The target is the plant protein BOLA2: MVTKEQVEASLTSKLKPIHLEVIDISGGCGSSFEVEVVSEQFEGKRLLERHRMVNAALEEEMKEIHALSIKKAQTPQQWKPPSQDSATLTKDA

The starting antibody Fv, numbered sequentially along each chain, is: VH: QVQLVQSGAEVKKPGSSVKVSCKASGYTFGSNYVSWVRQAPGQGLEWMGRIFPSYGLTNYAQKFQGRVTITADKSTSTAYMELSSLRSEDTAVYYCARGLYYINPNNNEEYWGQGTTVTVSS VL: QSVLTQPPSASGTPGQRVTISCSGSSSKIALLDINWYQQLPGTAPKLLIYDNDERLRGVPDRFSGSKSGTSASLAISGLQSEDEADYYCAAWDVSAKEFVFGGGIKLTVL

Here is the predicted structure of the unmutated complex.
């Protein structure tokens, strides 16, 4: 079974994301995952190529899992994080 | 010619706070993490936390959670680290750094500020 | 509890090869990409090796990194007196979402 930690480690190693969320959507069985990835490595890449990069980063895991849903594959410039979890959020000026 | 220039040395009393600045130049400030690392005299390196300045995304080491606040001002390209409730064991050199762990495929260089000595004494 | 553990010191003589180790608690190190830092006295740390074995541009090829399933190593061949420094392994701990340094190892060149 592929673990959430294995998926996180592979995406982190290959894509060096500034933001990564991995959710096991199979109830902890390790067969289906949803991912959000924000990486500078997506700069200059169209969405299809970004999805290919995510799949390539998980090539070994994909031999074992049934489904991968890529919810986000964005550059840092594209990404808008939720503001309410940032009690220490920086104000401009 | 990336530079990170930190504010000067500080002497503080126990129970007070310190705020160290780190002014960046030579790169796009808002789109790169800035980390803070400290080193007490004769001791190892301790990562304190980081900020991604464009939207204020922070991560704090568990050891410092609740005492450290890392902020950034994009208009001046300056990151700040504030440590509250100072104790004598907080005496250390405090560094800011860009690129700590975070390396992109076109630029794998890492840059550190010169360090800021903070002395906590009564 | 430290994620990365290093011995406190090591020594070598000029021209020799030394190996500096870094071990992880249980299986965590197998999931981590290890960086290596050099810190000369009175200076900020300098990145030498990233992603276990990739030398940063400008770092001499006498510095090399490796990782097995239970430990990581920095090898320094052709040891020089200016290699006397503190050396740290480091990694991003993905589950804790924090960067961690090993305790550091003081290398003395005799």
């Amino acid at each position: 079974m592929v673990t959430k930690e294995q998926v996180e480690a592979s995406l982190t190693s290959k894509l060096k994301p500034i933001h990564l969320e991995v959710i096991d959507i199979s109830g902890g069985c390790g067969s289906s995952f949803e991912v959000e990835v924000v990486s500078e490595q997506f700069e200059g890449k169209r969405l299809l190529e970004r999805h290919r990069m995510v799949n390539a980063a998980l090539e070994e895991e994909m031999k074992e899992i049934h489904a991968l849903s890529i919810k986000k594959a964005q550059t840092p410039q594209q990404w808008k994080p939720p503001s309410q979890d940032s009690a220490t959020l920086t104000k401009d000026a | 010619q990336v530079q990170l220039v930190q504010s000067g040395a500080e002497v503080k009393k126990p129970g007070s706070s310190v705020k160290v600045s780190c002014k960046a130049s030579g790169y796009t400030f808002g789109s790169n993490y800035v980390s803070w690392v400290r080193q007490a005299p004769g001791q190892g390196l301790e990562w304190m936390g980081r900020i991604f300045p464009s939207y204020g995304l922070t991560n704090y080491a568990q050891k410092f959670q609740g005492r450290v606040t890392i902020t950034a001002d994009k208009s001046t390209s300056t990151a700040y680290m504030e440590l509250s409730s100072l104790r004598s064991e907080d005496t250390a050199v405090y560094y800011c750094a860009r690129g700590l762990y975070y390396i992109n495929p076109n630029n794998n260089e890492e840059y550190w500020g010169q360090g800021t000595t903070v002395t906590v004494s009564s | 509890q430290s994620v990365l553990t290093q011995p406190p010191s090591a020594s070598g003589t000029p021209g020799q090869r030394v190996t500096i180790s870094c071990s992880g608690s249980s299986s965590k190190i197998a999931l981590l990409d290890i960086n290596w830092y050099q810190q000369l006295p009175g200076t900020a740390p300098k990145l030498l090796i990233y992603d276990n074995d990739e030398r940063l541009r400008g770092v001499p090829d006498r510095f090399s990194g490796s990782k097995s399933g239970t430990s990581a190593s920095l090898a320094i061949s052709g040891l020089q007196s200016e290699d006397e420094a503190d050396y740290y392994c480091a990694a991003w701990d993905v589950s804790a979402k924090e960067f961690v340094f090993g305790g550091g190892i003081k290398l003395t060149v005799l």

All structures and binding outcomes described here are computational predictions, not experimental measurements.

The first trial makes the change VL D33Y. In CDR-L1, VL Asp33 packs against and hydrogen-bonds to the target's Ser13, and forms a salt bridge with its Lys16. If tested, this variant should come out far behind the starting design, which remains the working design. No reliable binding arrangement emerges. Tyrosine cannot supply the salt bridge, and its ring may be too large for this polar site.

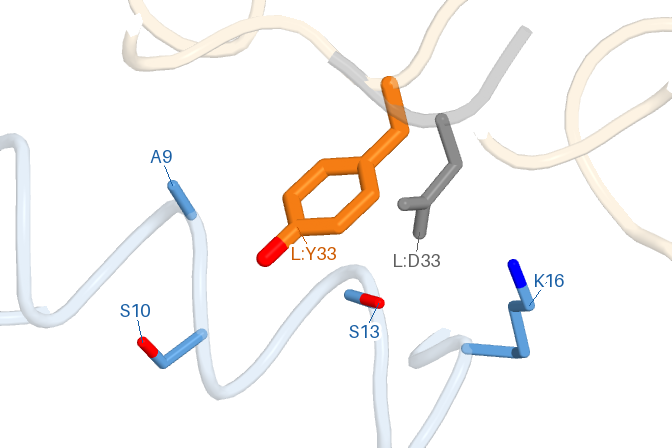
VL D33Y, with the old side chain in gray, the new one in orange, and target Ala9, Ser10, Ser13 and Lys16 in blue. Throughout, dashed lines are the polar contacts of just the one model drawn; only those that persist from model to model count as bonds in the text.

VH L57F replaces a CDR-H2 leucine that rests against target Trp79. Binding of this variant is predicted to be stronger than that of the working design, and the change is kept. The phenylalanine contacts target Trp79, Pro81 and Gln84. As the pose shifts, VH Phe52 reaches target Trp79, VH Tyr55 meets target Lys80, and VH Thr58 gains a backbone hydrogen bond to target Gln84. A broad aromatic face probably covers the tryptophan and proline surface better than leucine does.

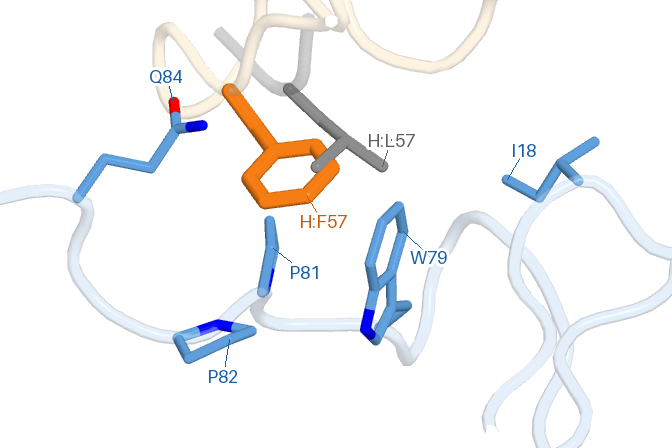
VH L57F with target Trp79, Pro81 and Gln84.

VH R50L/N59W alters two CDR-H2 residues: the arginine only grazes target Ile18, and the asparagine has no persistent target contact. We would expect weaker binding than the working design's, and neither change is retained. The tryptophan lies against target Ile18, while the leucine finds no lasting partner. The binder repositions, gaining contacts with target Glu40 and Pro76 but separating VH Phe52 and VH Tyr55 from the target's Trp79 to Pro81 stretch. Either change could be responsible.

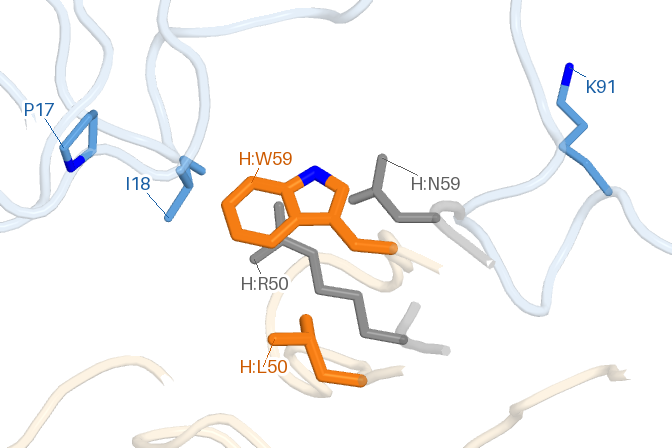
VH R50L/N59W with target Pro17, Ile18 and Lys91.

VH Y55V shortens a CDR-H2 residue that contacts target Lys80 and Pro81. The resulting interface is predicted to bind better, and the change joins the working design. Valine sits against target Trp79 and Pro81, while VH Phe57 gains target His19 and VL Lys97 hydrogen-bonds to the backbone of target Leu20. A compact, branched hydrophobic side chain seems to fit this patch better than tyrosine.

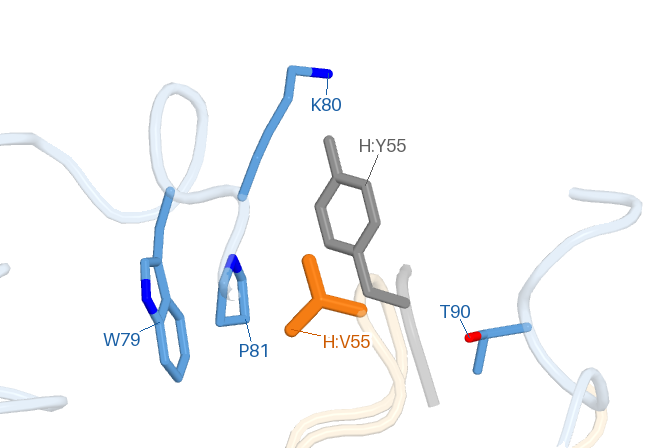
VH Y55V with target Trp79, Lys80 and Pro81.

The next trial is VH I103T/VL L31I. VH Ile103, in CDR-H3, has no stable target contact, and VL Leu31, in CDR-L1, lies against Glu5 and Ala9 of a target helix. Predicted affinity improves, and both changes are carried forward. The new isoleucine keeps the same partners, whereas the threonine contacts target Ile18 and hydrogen-bonds to target Glu40. In the shifted pose, VH Tyr101 gains target Lys16 and Pro17, and VH Pro105 gains target Gln41, although some CDR-H2 packing is lost. The added hydroxyl is a plausible contributor, but this trial does not separate the two changes.

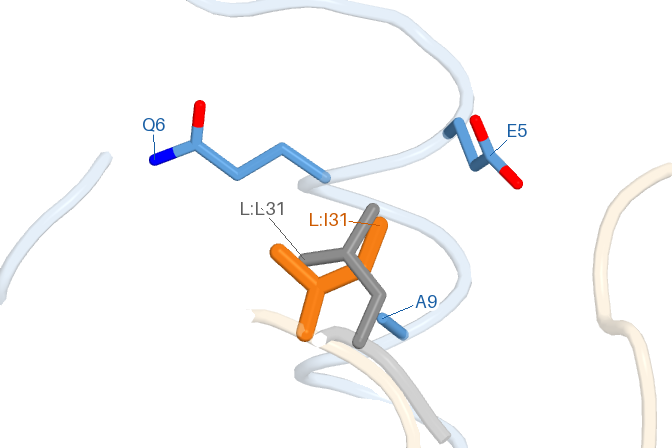
VL L31I with target Glu5, Gln6 and Ala9.

VH T103G removes the side chain that now touches target Ile18 and Glu40. This variant is modelled as a weaker binder than the working design. Glycine holds neither contact, and VH Tyr101 loses target Lys16 and Pro17. Gains elsewhere, including a salt bridge from VL Lys97 to target Glu21, apparently do not compensate. Threonine may both engage the target and steady a loop that glycine makes more flexible.

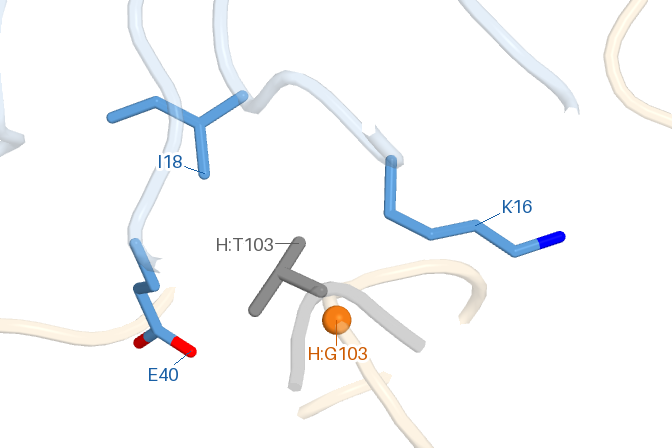
VH T103G with target Lys16, Ile18 and Glu40.

VH Y102W enlarges a CDR-H3 ring that leans on target Lys16. If tested, it should fall behind the working design. Tryptophan spreads over target Lys16, Pro17 and Ile18, but the pose moves and VH Pro105 leaves target Gln41. Accommodating the larger ring may cost more than its wider contact returns.

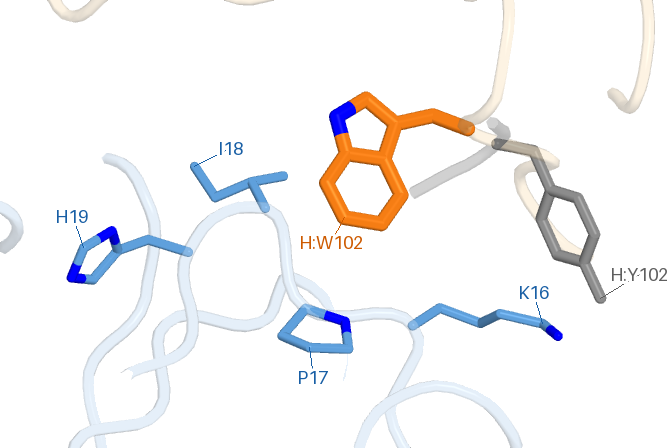
VH Y102W with target Lys16, Pro17 and Ile18.

VL D51H replaces the CDR-L2 aspartate that, like VL Asp33, forms a salt bridge with target Lys16. The binding computed for this variant is far weaker than the working design's. Histidine instead hydrogen-bonds to target Ser13, and the binder shifts, making some new contacts but pulling VH Tyr101 off target Lys16 and Pro17, and VH Phe57 off target Gln84. A largely neutral ring is probably a poor substitute for a carboxylate beside the lysine.

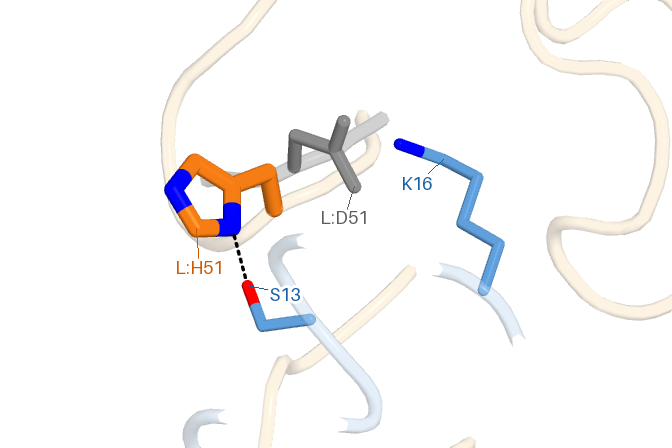
VL D51H with target Ser13 and Lys16.

VH T103E puts an acidic residue in place of the threonine that contacts target Ile18 and Glu40. We would expect binding to be much weaker than the working design's. The glutamate makes no lasting contact, and VH Tyr101 loses its packing with target Thr12 and Lys16 and its hydrogen bond to the backbone of target Pro17. Repulsion is a likely cause, since a carboxylate replaces a hydrogen-bond donor near target Glu40.

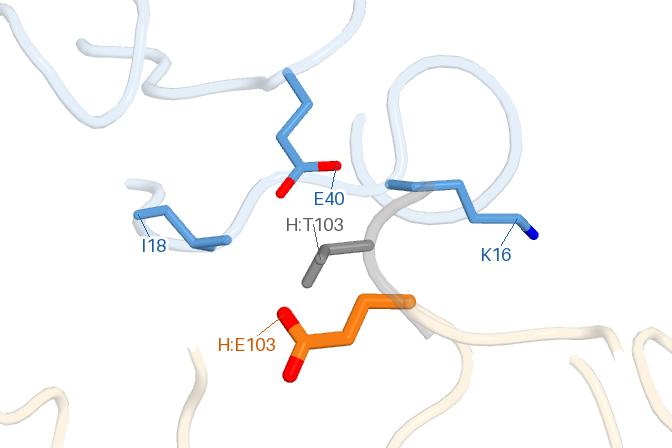
VH T103E with target Lys16, Ile18 and Glu40.

VL D33E lengthens the acidic side chain that hydrogen-bonds to target Ser13 and pairs with target Lys16. The interface is predicted to bind far worse than the working design's. Glutamate preserves both interactions, yet the pose shifts and VL Lys28 loses its packing and salt bridge with target Glu5, although a like-charge approach between that residue and VL Asp93 is also relieved. The extra methylene may displace the light chain from the helix, so length seems to matter here as well as charge.

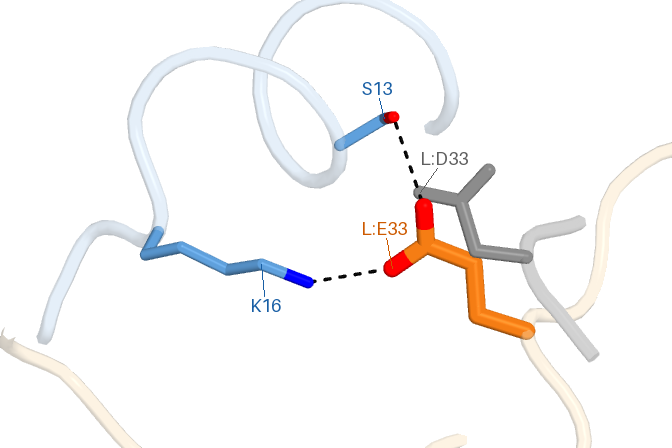
VL D33E with target Ser13 and Lys16.

VH V55I adds one carbon to the side chain resting on target Trp79 and Pro81. Predicted affinity is essentially unaltered, and valine stays. Isoleucine keeps only target Trp79; elsewhere, VH Phe57 regains target His19 and VL Ser95 loses a hydrogen bond to target Glu5. The position appears to accept either branched hydrophobic residue.

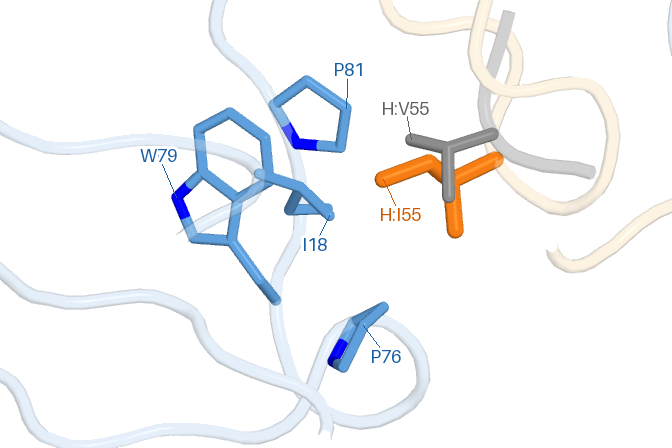
VH V55I with target Pro76, Trp79 and Pro81.

VL D33Y is now tried on the current working design, where the aspartate still engages target Ser13 and Lys16. The variant is modelled as a far weaker binder. Once more, no dependable pose is found, which suggests that the intervening changes have not relaxed the need for a short acidic residue here.

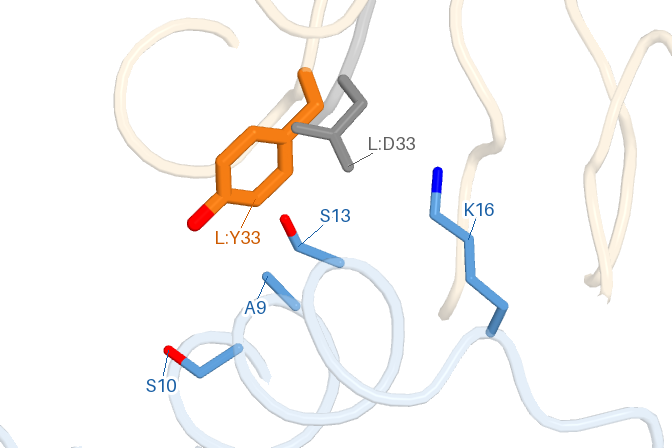
VL D33Y with target Ala9, Ser10, Ser13 and Lys16.

VH Y101H/N104G changes two CDR-H3 residues. The tyrosine lies against target Thr12, Lys16 and Pro17 and hydrogen-bonds to that proline's backbone, while the asparagine merely brushes target Glu40. If tested, the pair should come out about level with the working design, and it is not adopted. Histidine only skims target Thr12 and Pro17, and glycine has no stable partner. VH Thr103 loses its hydrogen bond to target Glu40 and VH Pro105 leaves target Gln41, but CDR-H2 regains packing with target His19, Trp79 and Pro81. Gains in one loop may offset losses in the other.

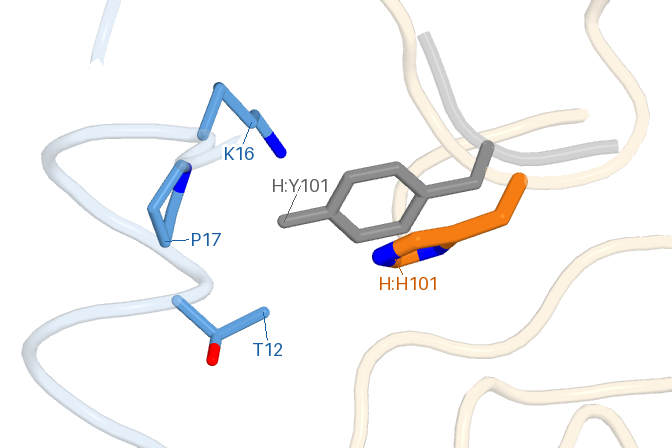
VH Y101H with target Thr12, Lys16 and Pro17.

VH R50I replaces the CDR-H2 arginine that lightly touches target Ile18. Computed binding is far weaker than the working design's, and the binder cannot be placed reliably on the target. So slight a contact does not explain the result. The arginine may support the surrounding loops, which would also fit the earlier setback with VH R50L/N59W.

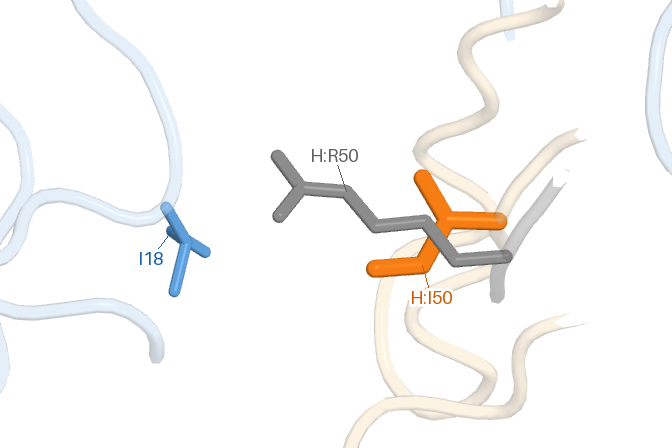
VH R50I with target Ile18.

VL E54K reverses the charge of a CDR-L2 residue with no persistent target contact. We would expect binding on par with the working design's, and glutamate is retained. The lysine likewise finds no partner, and probably lies too far from the target for its charge to matter.

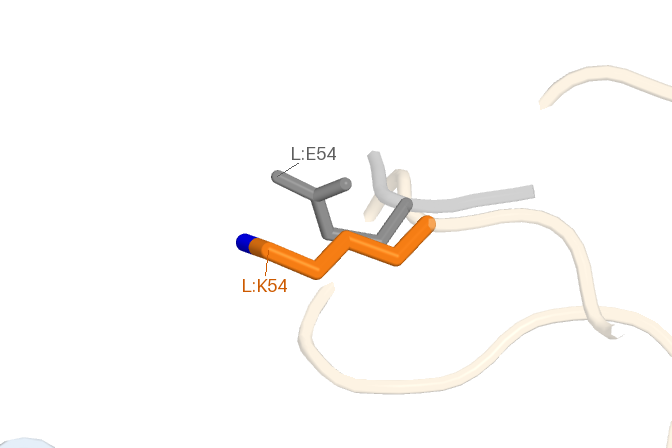
VL E54K, with no target residue near enough to be drawn.

VL K97R exchanges the CDR-L3 lysine that hydrogen-bonds to the backbone of target Leu20 for another basic residue. The interface is predicted to bind far worse, and the working design stands. Arginine keeps the hydrogen bond, but VH Phe57 leaves target Gln84, and VL Lys28 no longer packs against target Glu5, from which VL Asp93 also withdraws. The bulkier guanidinium group may disturb the fit, though the contacts do not clearly account for so large a loss.

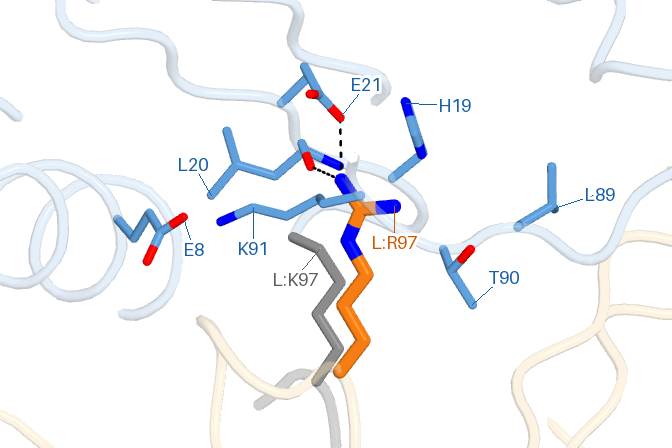
VL K97R with target Glu8, His19, Leu20 and Glu21.

The best design overall carries VH Y55V/L57F/I103T and VL L31I, and is predicted to bind far better than the starting design, with a confidently modelled interface. Its sequence is: VH: QVQLVQSGAEVKKPGSSVKVSCKASGYTFGSNYVSWVRQAPGQGLEWMGRIFPSVGFTNYAQKFQGRVTITADKSTSTAYMELSSLRSEDTAVYYCARGLYYTNPNNNEEYWGQGTTVTVSS VL: QSVLTQPPSASGTPGQRVTISCSGSSSKIAILDINWYQQLPGTAPKLLIYDNDERLRGVPDRFSGSKSGTSASLAISGLQSEDEADYYCAAWDVSAKEFVFGGGIKLTVL

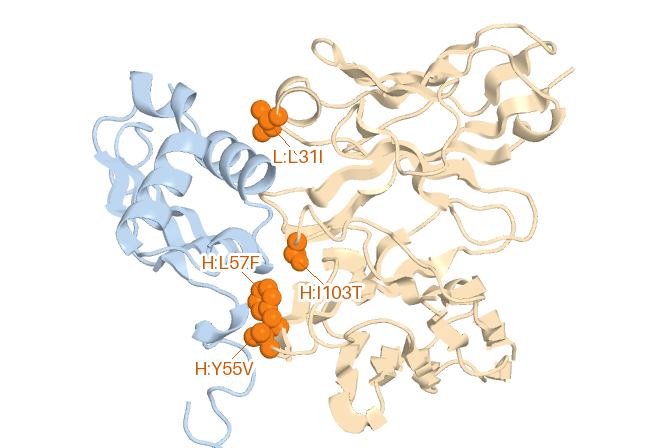
The final complex, with the target in pale blue, the binder in pale orange, and the side chains that differ from the start as orange spheres.

The predictions favor a binder that meets target Lys16 with aspartates at VL 33 and VL 51, and covers the surface around target Trp79 with phenylalanine at VH 57 and a small, branched hydrophobic residue at VH 55. VH Tyr33 and VH Phe52 pack against target Ile18, and VH 103 appears to suit a small hydrogen-bond donor such as threonine, which reaches both that residue and target Glu40. VH Tyr101 and VH Tyr102 lie against target Lys16, although histidine at VH 101 is tolerated together with glycine at VH 104. Along the target helix from Glu5 to Thr12, VL Ile31 and VL Val94 provide nonpolar packing, and VL Lys28 and VL Ser95 add polar contacts.

The predictions also favor keeping VH Arg50 and VL Lys97, modest as their contacts look. They disfavor a longer or aromatic residue at VL 33, histidine at VL 51, glycine or an acid at VH 103, and tryptophan at VH 102. Preserving a charge or adding contacts does not by itself preserve predicted binding to this target; the side chain apparently must also leave the rest of the interface well seated.